# Design review: a minibinder against a Brevibacillus DUF3221 protein

The target is a DUF3221 domain-containing protein from Brevibacillus.

Target sequence: MTASLPPITSATKIVVKDSTDALEMLGTSGEVTEVTTTADGHTQLTIKGEKLSDQSVEHITLTLTDDTPIIGTKDNQPIQVDDLEKGAKVFGFYGPKMTRSLPPIAEAVKIVVEKE

Starting minibinder, 73 residues: DELEAIARAAVADAPDDESVDLKITVDGKDWFGFARKRTDGDTTYYNAFLYYRDPVTGLIEYEILPGEIDNNS

The two are predicted to dock like this:
């Protein structure tokens, strides 16, 4: 038996989720299937693969900003967004805000690119 | 585990919500990644991602370290 209520079914659960949302980082590991550019010049990567947590998705489009870190695994060093290509194996990290599209669209927090 | 403890210690003094780059060596393996934390009242939340690239095979091992740290403990 727990002293706490099993469901936080009230505003308390929502408050905890908002705090967790601010920190929570979701992730998808997979192959870049598409690289596009938005009208305002931001790169979008579509990744299809495996979710890294229960709240993550297997197929997602991530919007990168000028500040989004992109790190290569060979030497753990920054790489340029121009070096991201269709077919690359990546880990994409994003927040819990996603569009309801298929695939969902989220803002990238960080991209890790597997490099040989 | 040891990765979690070291990652948490490395981010403990960082500003809330700020990503801290990590290099952690455990049993001869170099793990790279990042962590963030936030203290909200008595509870510290953190997330970390750490990967190890096998230099022979090139295969990636990784750990996702989501966490809630009770500052009272």
């Amino acid at each position: 038996m727990t002293a706490s209520l099993p469901p936080i079914t009230s505003a308390t659960k929502i408050v905890v989720k908002d705090s967790t949302d601010a920190l929570e980082m979701l992730g998808t590991s997979g192959e870049v299937t598409e690289v596009t550019t938005t009208a305002d010049g931001h790169t979008q990567l579509t990744i299809k693969g495996e979710k890294l947590s229960d709240q993550s998705v297997e197929h997602i489009t991530l919007t990168l900003t000028d500040d989004t870190p992109i790190i290569g695994t060979k030497d753990n060093q920054p790489i340029q967004v121009d070096d991201l290509e269709k077919g690359a194996k990546v880990f994409g990290f994003y927040g819990p805000k996603m569009t309801r599209s298929l695939p969902p669209i989220a803002e990238a927090v960080k991209i890790v690119v597997e490099k040989e | 585990d040891e990765l979690e403890a070291i990652a948490r210690a490395a981010v403990a003094d960082a500003p809330d919500d700020e990503s801290v780059d990590l290099k952690i060596t455990v049993d001869g393996k170099d793990w790279f990644g990042f962590a963030r934390k936030r203290t909200d009242g008595d509870t510290t939340y953190y997330n970390a991602f750490l990967y190890y690239r096998d230099p022979v095979t090139g295969l990636i091992e990784y750990e996702i370290l989501p966490g809630e740290i009770d500052n009272n403990s």

The site spans target strand residues F91, F93, K110 and V112, bordered by helical L23 and loops carrying M25, L52, T73 and N76. The binder covers it with a β-sheet: F34, F49, Y51, Y62 and I64 meet the nonpolar surface, while D21 forms a salt bridge with target K110. All structures and outcomes here are computed, not measured experimentally.

Each step changes binder residues in the parent sequence, the best design so far.

## Step 1: F32K, R36K, R38K

With F32K, R36K and R38K, predicted binding is weaker. Binder F32 rests on target N76, while the arginines only graze the target. The variant cannot be placed reliably, leaving the cause open.

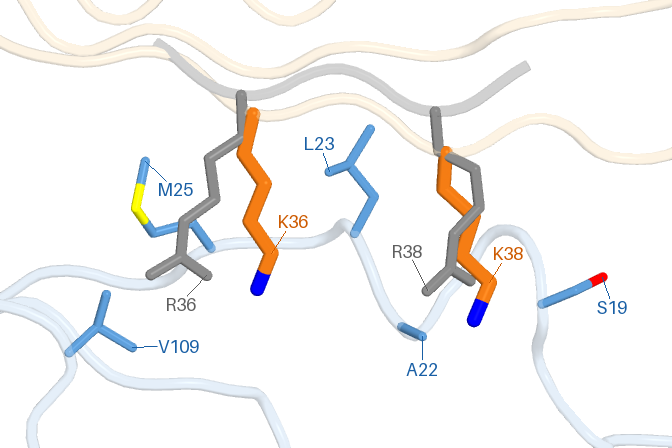
R36K and R38K near target L23, M25 and V109, with old side chains gray, new ones orange and target residues blue. Throughout, dashed lines are the polar contacts of just the one model drawn; only those that persist from model to model count as bonds in the text.

## Step 2: F32R, N47T, Y62F

F32R, N47T and Y62F send computed binding sharply down. The original residues touch target N76, L23 and the L52/F91 pair, respectively. Although Y62F removes only a hydroxyl, no dependable pose emerges to show which change matters.

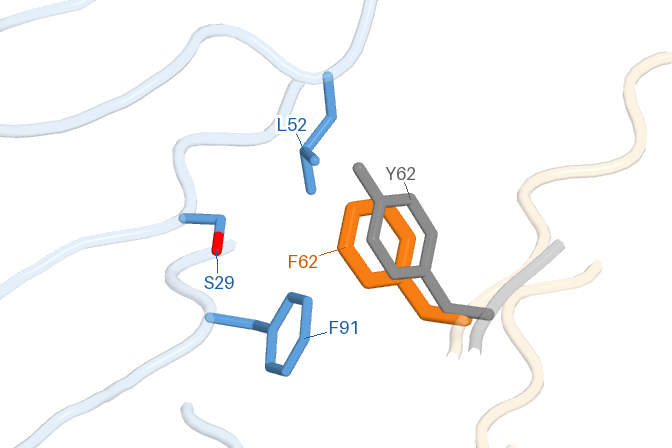
Y62F overlaid on the parent pose, beside target S29, L52 and F91.

## Step 3: D40I, Y45S, R53Y

D40I, Y45S and R53Y make a poorer predicted binder. Its placement is uncertain, but serine probably cannot replace Y45 against target L23, and tyrosine may forfeit R53's hydrogen bonds to the target's K115 and E116 backbone.

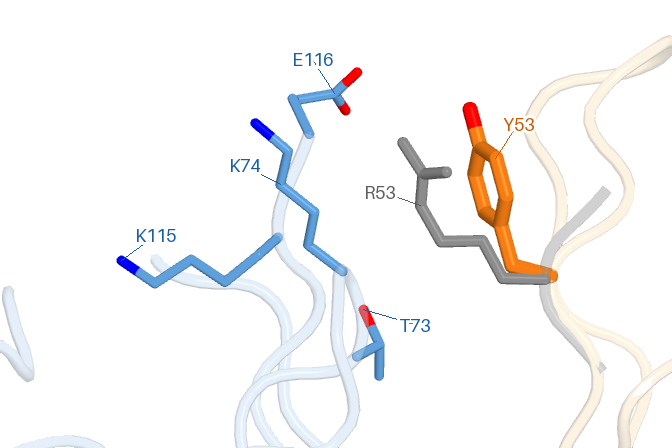
R53Y overlaid on the parent pose, near target K74, K115 and E116.

## Step 4: S19L, Y51W, I64F

With S19L, Y51W and I64F, predicted binding is stronger, and all three enter the parent sequence. Where I64 meets only target L52, F64 also reaches M25, L26, S53 and F93. W51 keeps the tyrosine's partners and adds target I71. L19 lies against target V109 and K110, whereas serine only brushes K110.

The pose shifts, and binder R53 loses its bond to target K115. Larger nonpolar side chains plausibly fill this surface better, though their contributions cannot be separated.

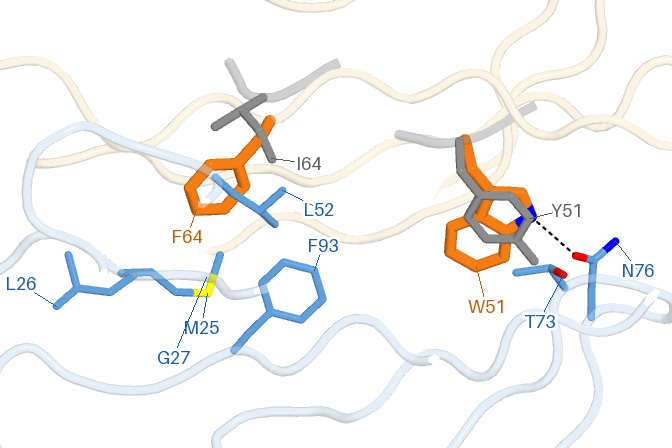
Y51W and I64F among target M25, L26, L52, T73, N76 and F93.

## Step 5: D21S, Y62R, P66R

D21S, Y62R and P66R are expected to hurt binding badly. No reliable complex forms in the model. Likely costs are removing the salt bridge to target K110 and putting a charge where a ring covers target L52 and F91.

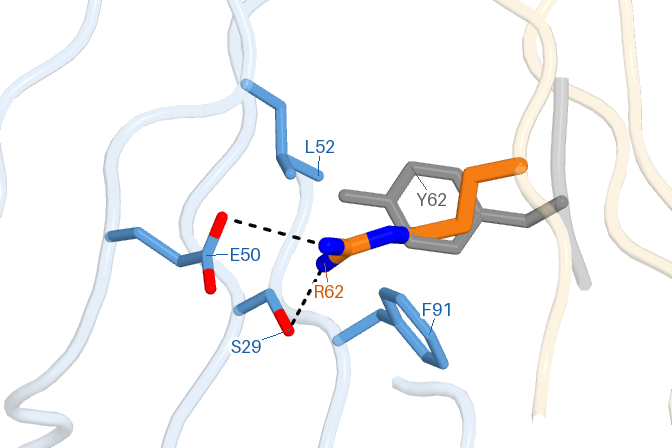
Y62R beside target E50, L52 and F91.

## Step 6: R38L, F49Y, P66V

Computed binding drops steeply with R38L, F49Y and P66V. The binder docks differently: Y49 touches target M25 instead of F91, F93 and V112, L38 leaves target L23, and V66 bonds backbone to backbone with target K17. The hydrophobic centre may not accommodate an added hydroxyl.

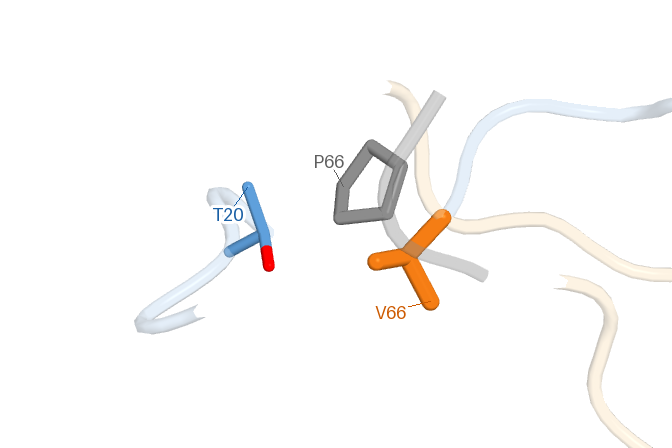
P66V near target T20, with the parent overlaid on the new pose.

## Step 7: D21F, F49M, R53P

The D21F, F49M, R53P variant is expected to be a much weaker binder. Its pose is unresolved, but each change is suspect: one removes the charge paired with target K110, one removes the ring against target F91 and F93, and proline tends to disrupt strands.

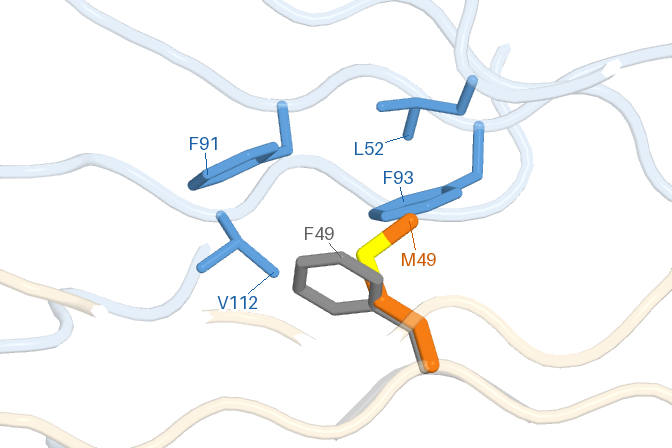
F49M overlaid on the parent pose, among target F91, F93 and V112.

## Step 8: A48F, Y62V, F64M

A48F, Y62V and F64M yield a far poorer predicted binder. It shifts so that V62 and M64 make backbone hydrogen bonds along target K13, V15 and K17. These and new salt bridges to K17 apparently cannot replace the aromatic packing around target L52.

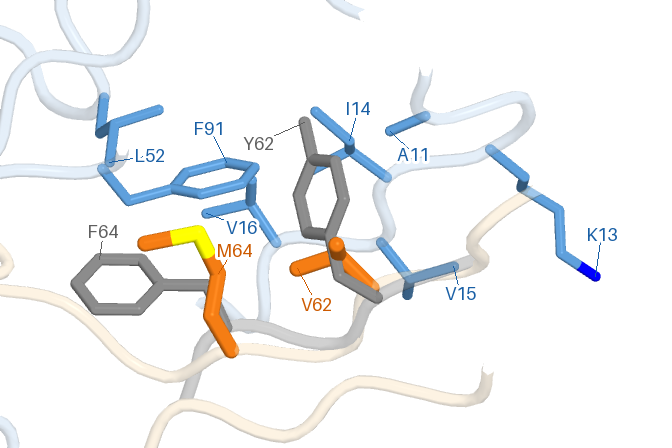
Y62V and F64M near target K13, V15, L52 and F91, with the parent overlaid on the new pose.

## Step 9: F34L, R36Q, R53E

Predicted binding is much weaker after F34L, R36Q and R53E. L34 retains target M25, F93 and K110, but Q36 lacks arginine's bond to the target's L23 backbone, and E53 scarcely reaches target K74. Binder F64 also loses target L52 and F93, suggesting looser packing beyond the changed sites.

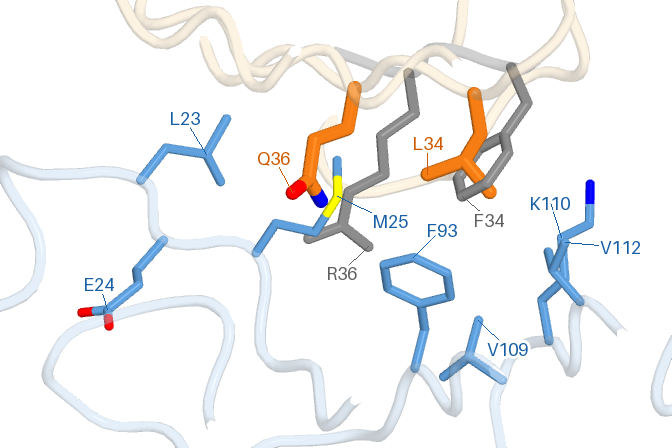
F34L and R36Q with target L23, M25, F93 and K110.

## Step 10: D30T, T43V, P66K

Computed binding goes up with D30T, T43V and P66K, which are carried forward. V43 gains a nonpolar contact with target L23, and K66 trades proline's contact with target S53 for a salt bridge to E24. Binder Y45 also reaches target E24, while T30 stays off the interface. A better hold on this edge may explain the gain.

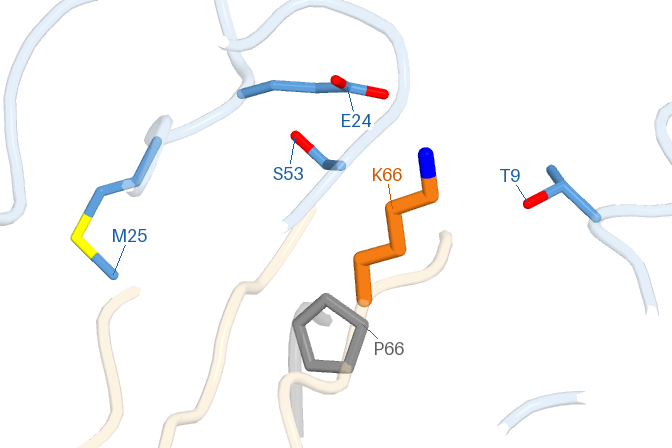
P66K beside target E24, M25 and S53.

## Step 11: L19I, W51R, E63R, F64I

Together, L19I, W51R, E63R and F64I are expected to hurt greatly. The model gives no trustworthy placement. Losing the tryptophan against target T73 and V112 and the phenylalanine spanning target M25, L52 and F93 is a plausible cause.

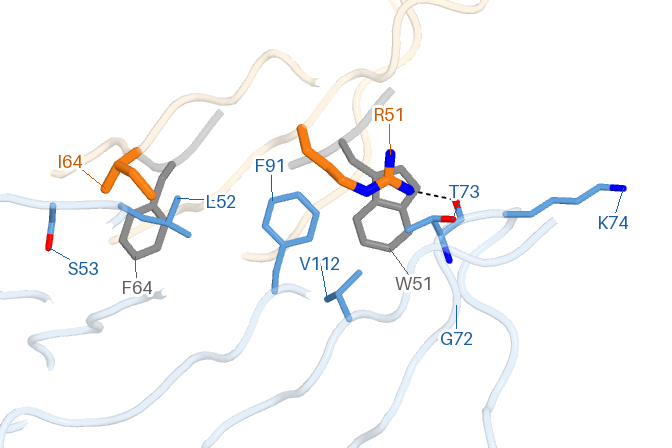
W51R and F64I near target L52, S53, T73 and V112.

## Step 12: L19S, F34Y, R36M, R53A

L19S, F34Y, R36M and R53A leave predicted binding far weaker. Y34 keeps its partners, but S19 gives up target V109, and M36 and A53 lose backbone hydrogen bonds to target L23 and E116. The pose shifts and binder V43 leaves target L23, so several peripheral losses may add up.

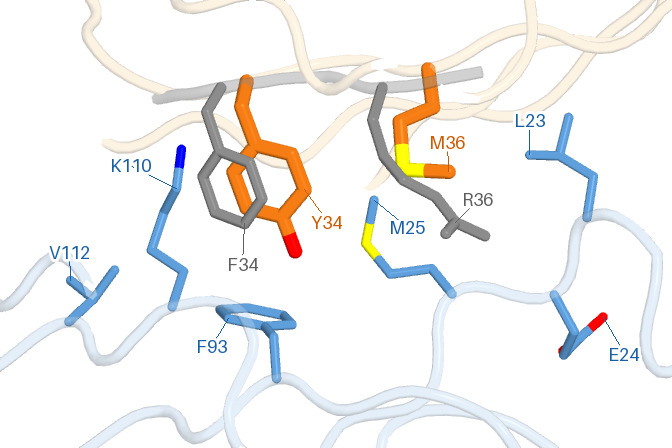
F34Y and R36M among target L23, M25, F93 and K110.

## Step 13: F32M, T39I, R53M, F64A

With F32M, T39I, R53M and F64A, computed binding falls heavily. A64 holds none of the ring's contacts around target L52 and F93, and M53 loses the bond to target E116. The binder shifts, perhaps because alanine leaves that hydrophobic patch unfilled.

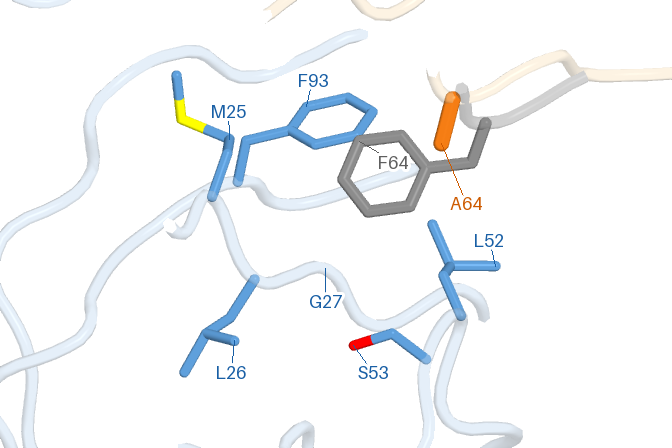
F64A with target M25, L26, L52, S53 and F93.

## Step 14: F32L, Y45L, N47D, K66F

The design carrying F32L, Y45L, N47D and K66F is expected to be a weaker binder. D47 preserves the bond to the target's M25 backbone. Target E24, however, loses both Y45's hydrogen bond and K66's salt bridge, and nonpolar replacements probably suit its carboxylate less well.

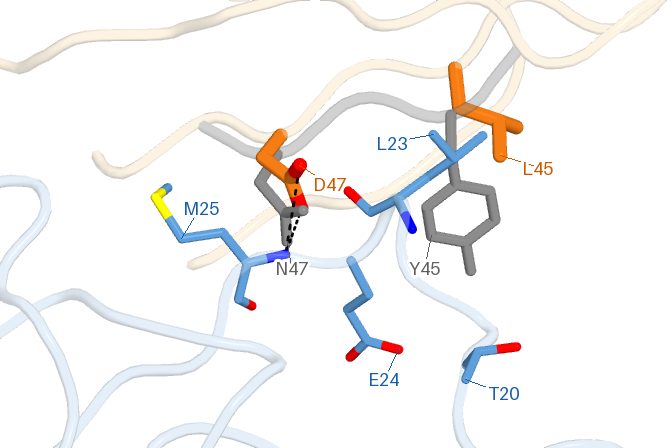
Y45L and N47D beside target T20, L23, E24 and M25.

## Step 15: K23T, F32K, L50F

K23T, F32K and L50F produce a much poorer predicted binder. K32 still touches target N76, T23 makes no lasting contact, and F50 only skims target L5. The pose shifts, shedding contacts with target L23, M25 and K110, but the local contacts do not explain why.

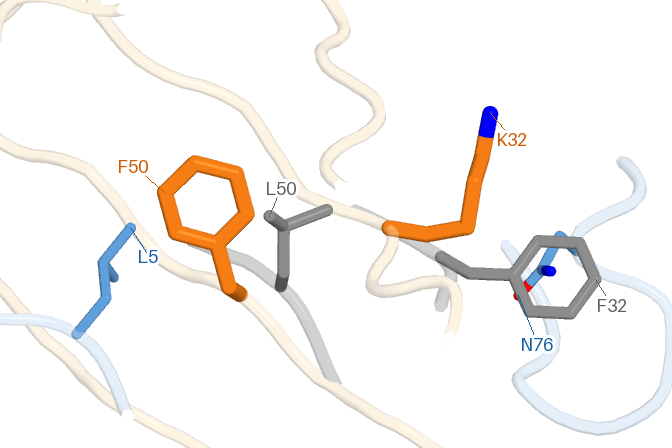
F32K and L50F near target L5 and N76, with the parent overlaid on the new pose.

## Step 16: V43T, N47D, E63R, K66D

Computed binding goes down with V43T, N47D, E63R and K66D. T43 loses target L23, and D66 puts a negative charge beside target E24 in place of a salt bridge. Repulsion is a likely contributor, especially as D47 also lies against that glutamate.

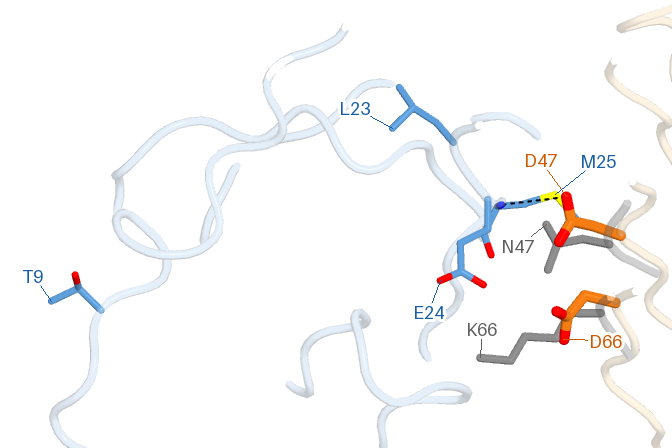
N47D and K66D near target L23, E24 and M25.

## Step 17: A12L, F32K, T39I, D40G

A12L, F32K, T39I and D40G are expected to help, and they join the parent sequence. Helical L12 makes no stable target contact, K32 only grazes the target's K74–N76 loop, and I39 and G40 hardly reach target L23. Binder W51 regains target I71, while R36 loses target L23 and M25.

These contacts do not explain the gain, which may be indirect. F32K also appears in two rejected variants, so its own effect remains unclear.

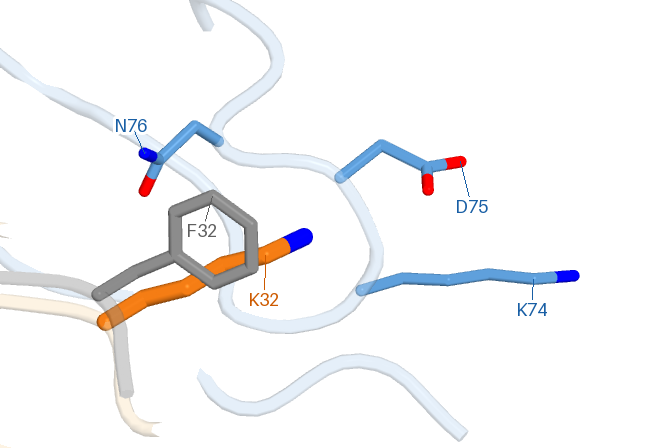
F32K beside target K74, D75 and N76.

## Step 18: F34I, G40L, F49W

After F34I, G40L and F49W, predicted binding is much weaker, and the parent sequence stands. The variant has no convincing pose. Both phenylalanines lie against target F93, where a branched side chain and a bulkier ring may fit poorly.

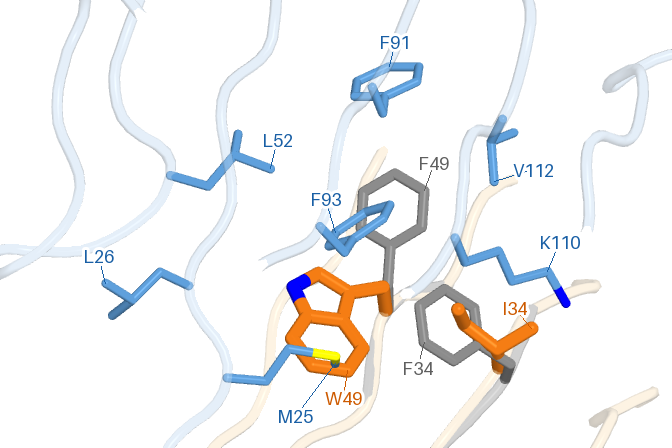
F34I and F49W overlaid on the parent pose, among target M25, F91, F93 and K110.

## The resulting design

The best design comes from step 17 and is a far better predicted binder than the start, with a confidently modelled interface. It carries A12L, S19L, D30T, F32K, T39I, D40G, T43V, Y51W, I64F and P66K.

Final sequence: DELEAIARAAVLDAPDDELVDLKITVDGKTWKGFARKRIGGDVTYYNAFLWYRDPVTGLIEYEFLKGEIDNNS

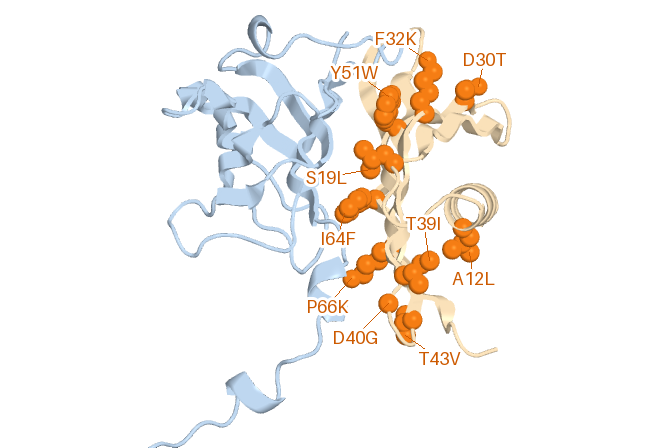
The final complex, with the target pale blue, the binder pale orange and side chains that differ from the start as orange spheres.

## What this target wants

The predictions favor an aromatic sheet face. Binder F34 and F49 cover target F93 and its neighbours, Y62 and F64 cover the surface around target L52, and W51 spans target I71, T73, N76 and V112. Every variant replacing one of these residues fares far worse, even when the replacement is aromatic, although no change is tested alone.

At the rim, the predictions favor nonpolar L19 against target V109, acidic D21 opposite target K110, Y45 on target L23, and N47 and R53 hydrogen-bonding to the target backbone. Binder V43 and K66 arrive with a gain, but their contacts are not evident in the final model, so their roles are less certain.

On this evidence, avoid shrinking or charging the aromatic positions, enlarging F49, removing the salt bridge at D21, or adding acidic residues near target E24, which already has binder E68 close by.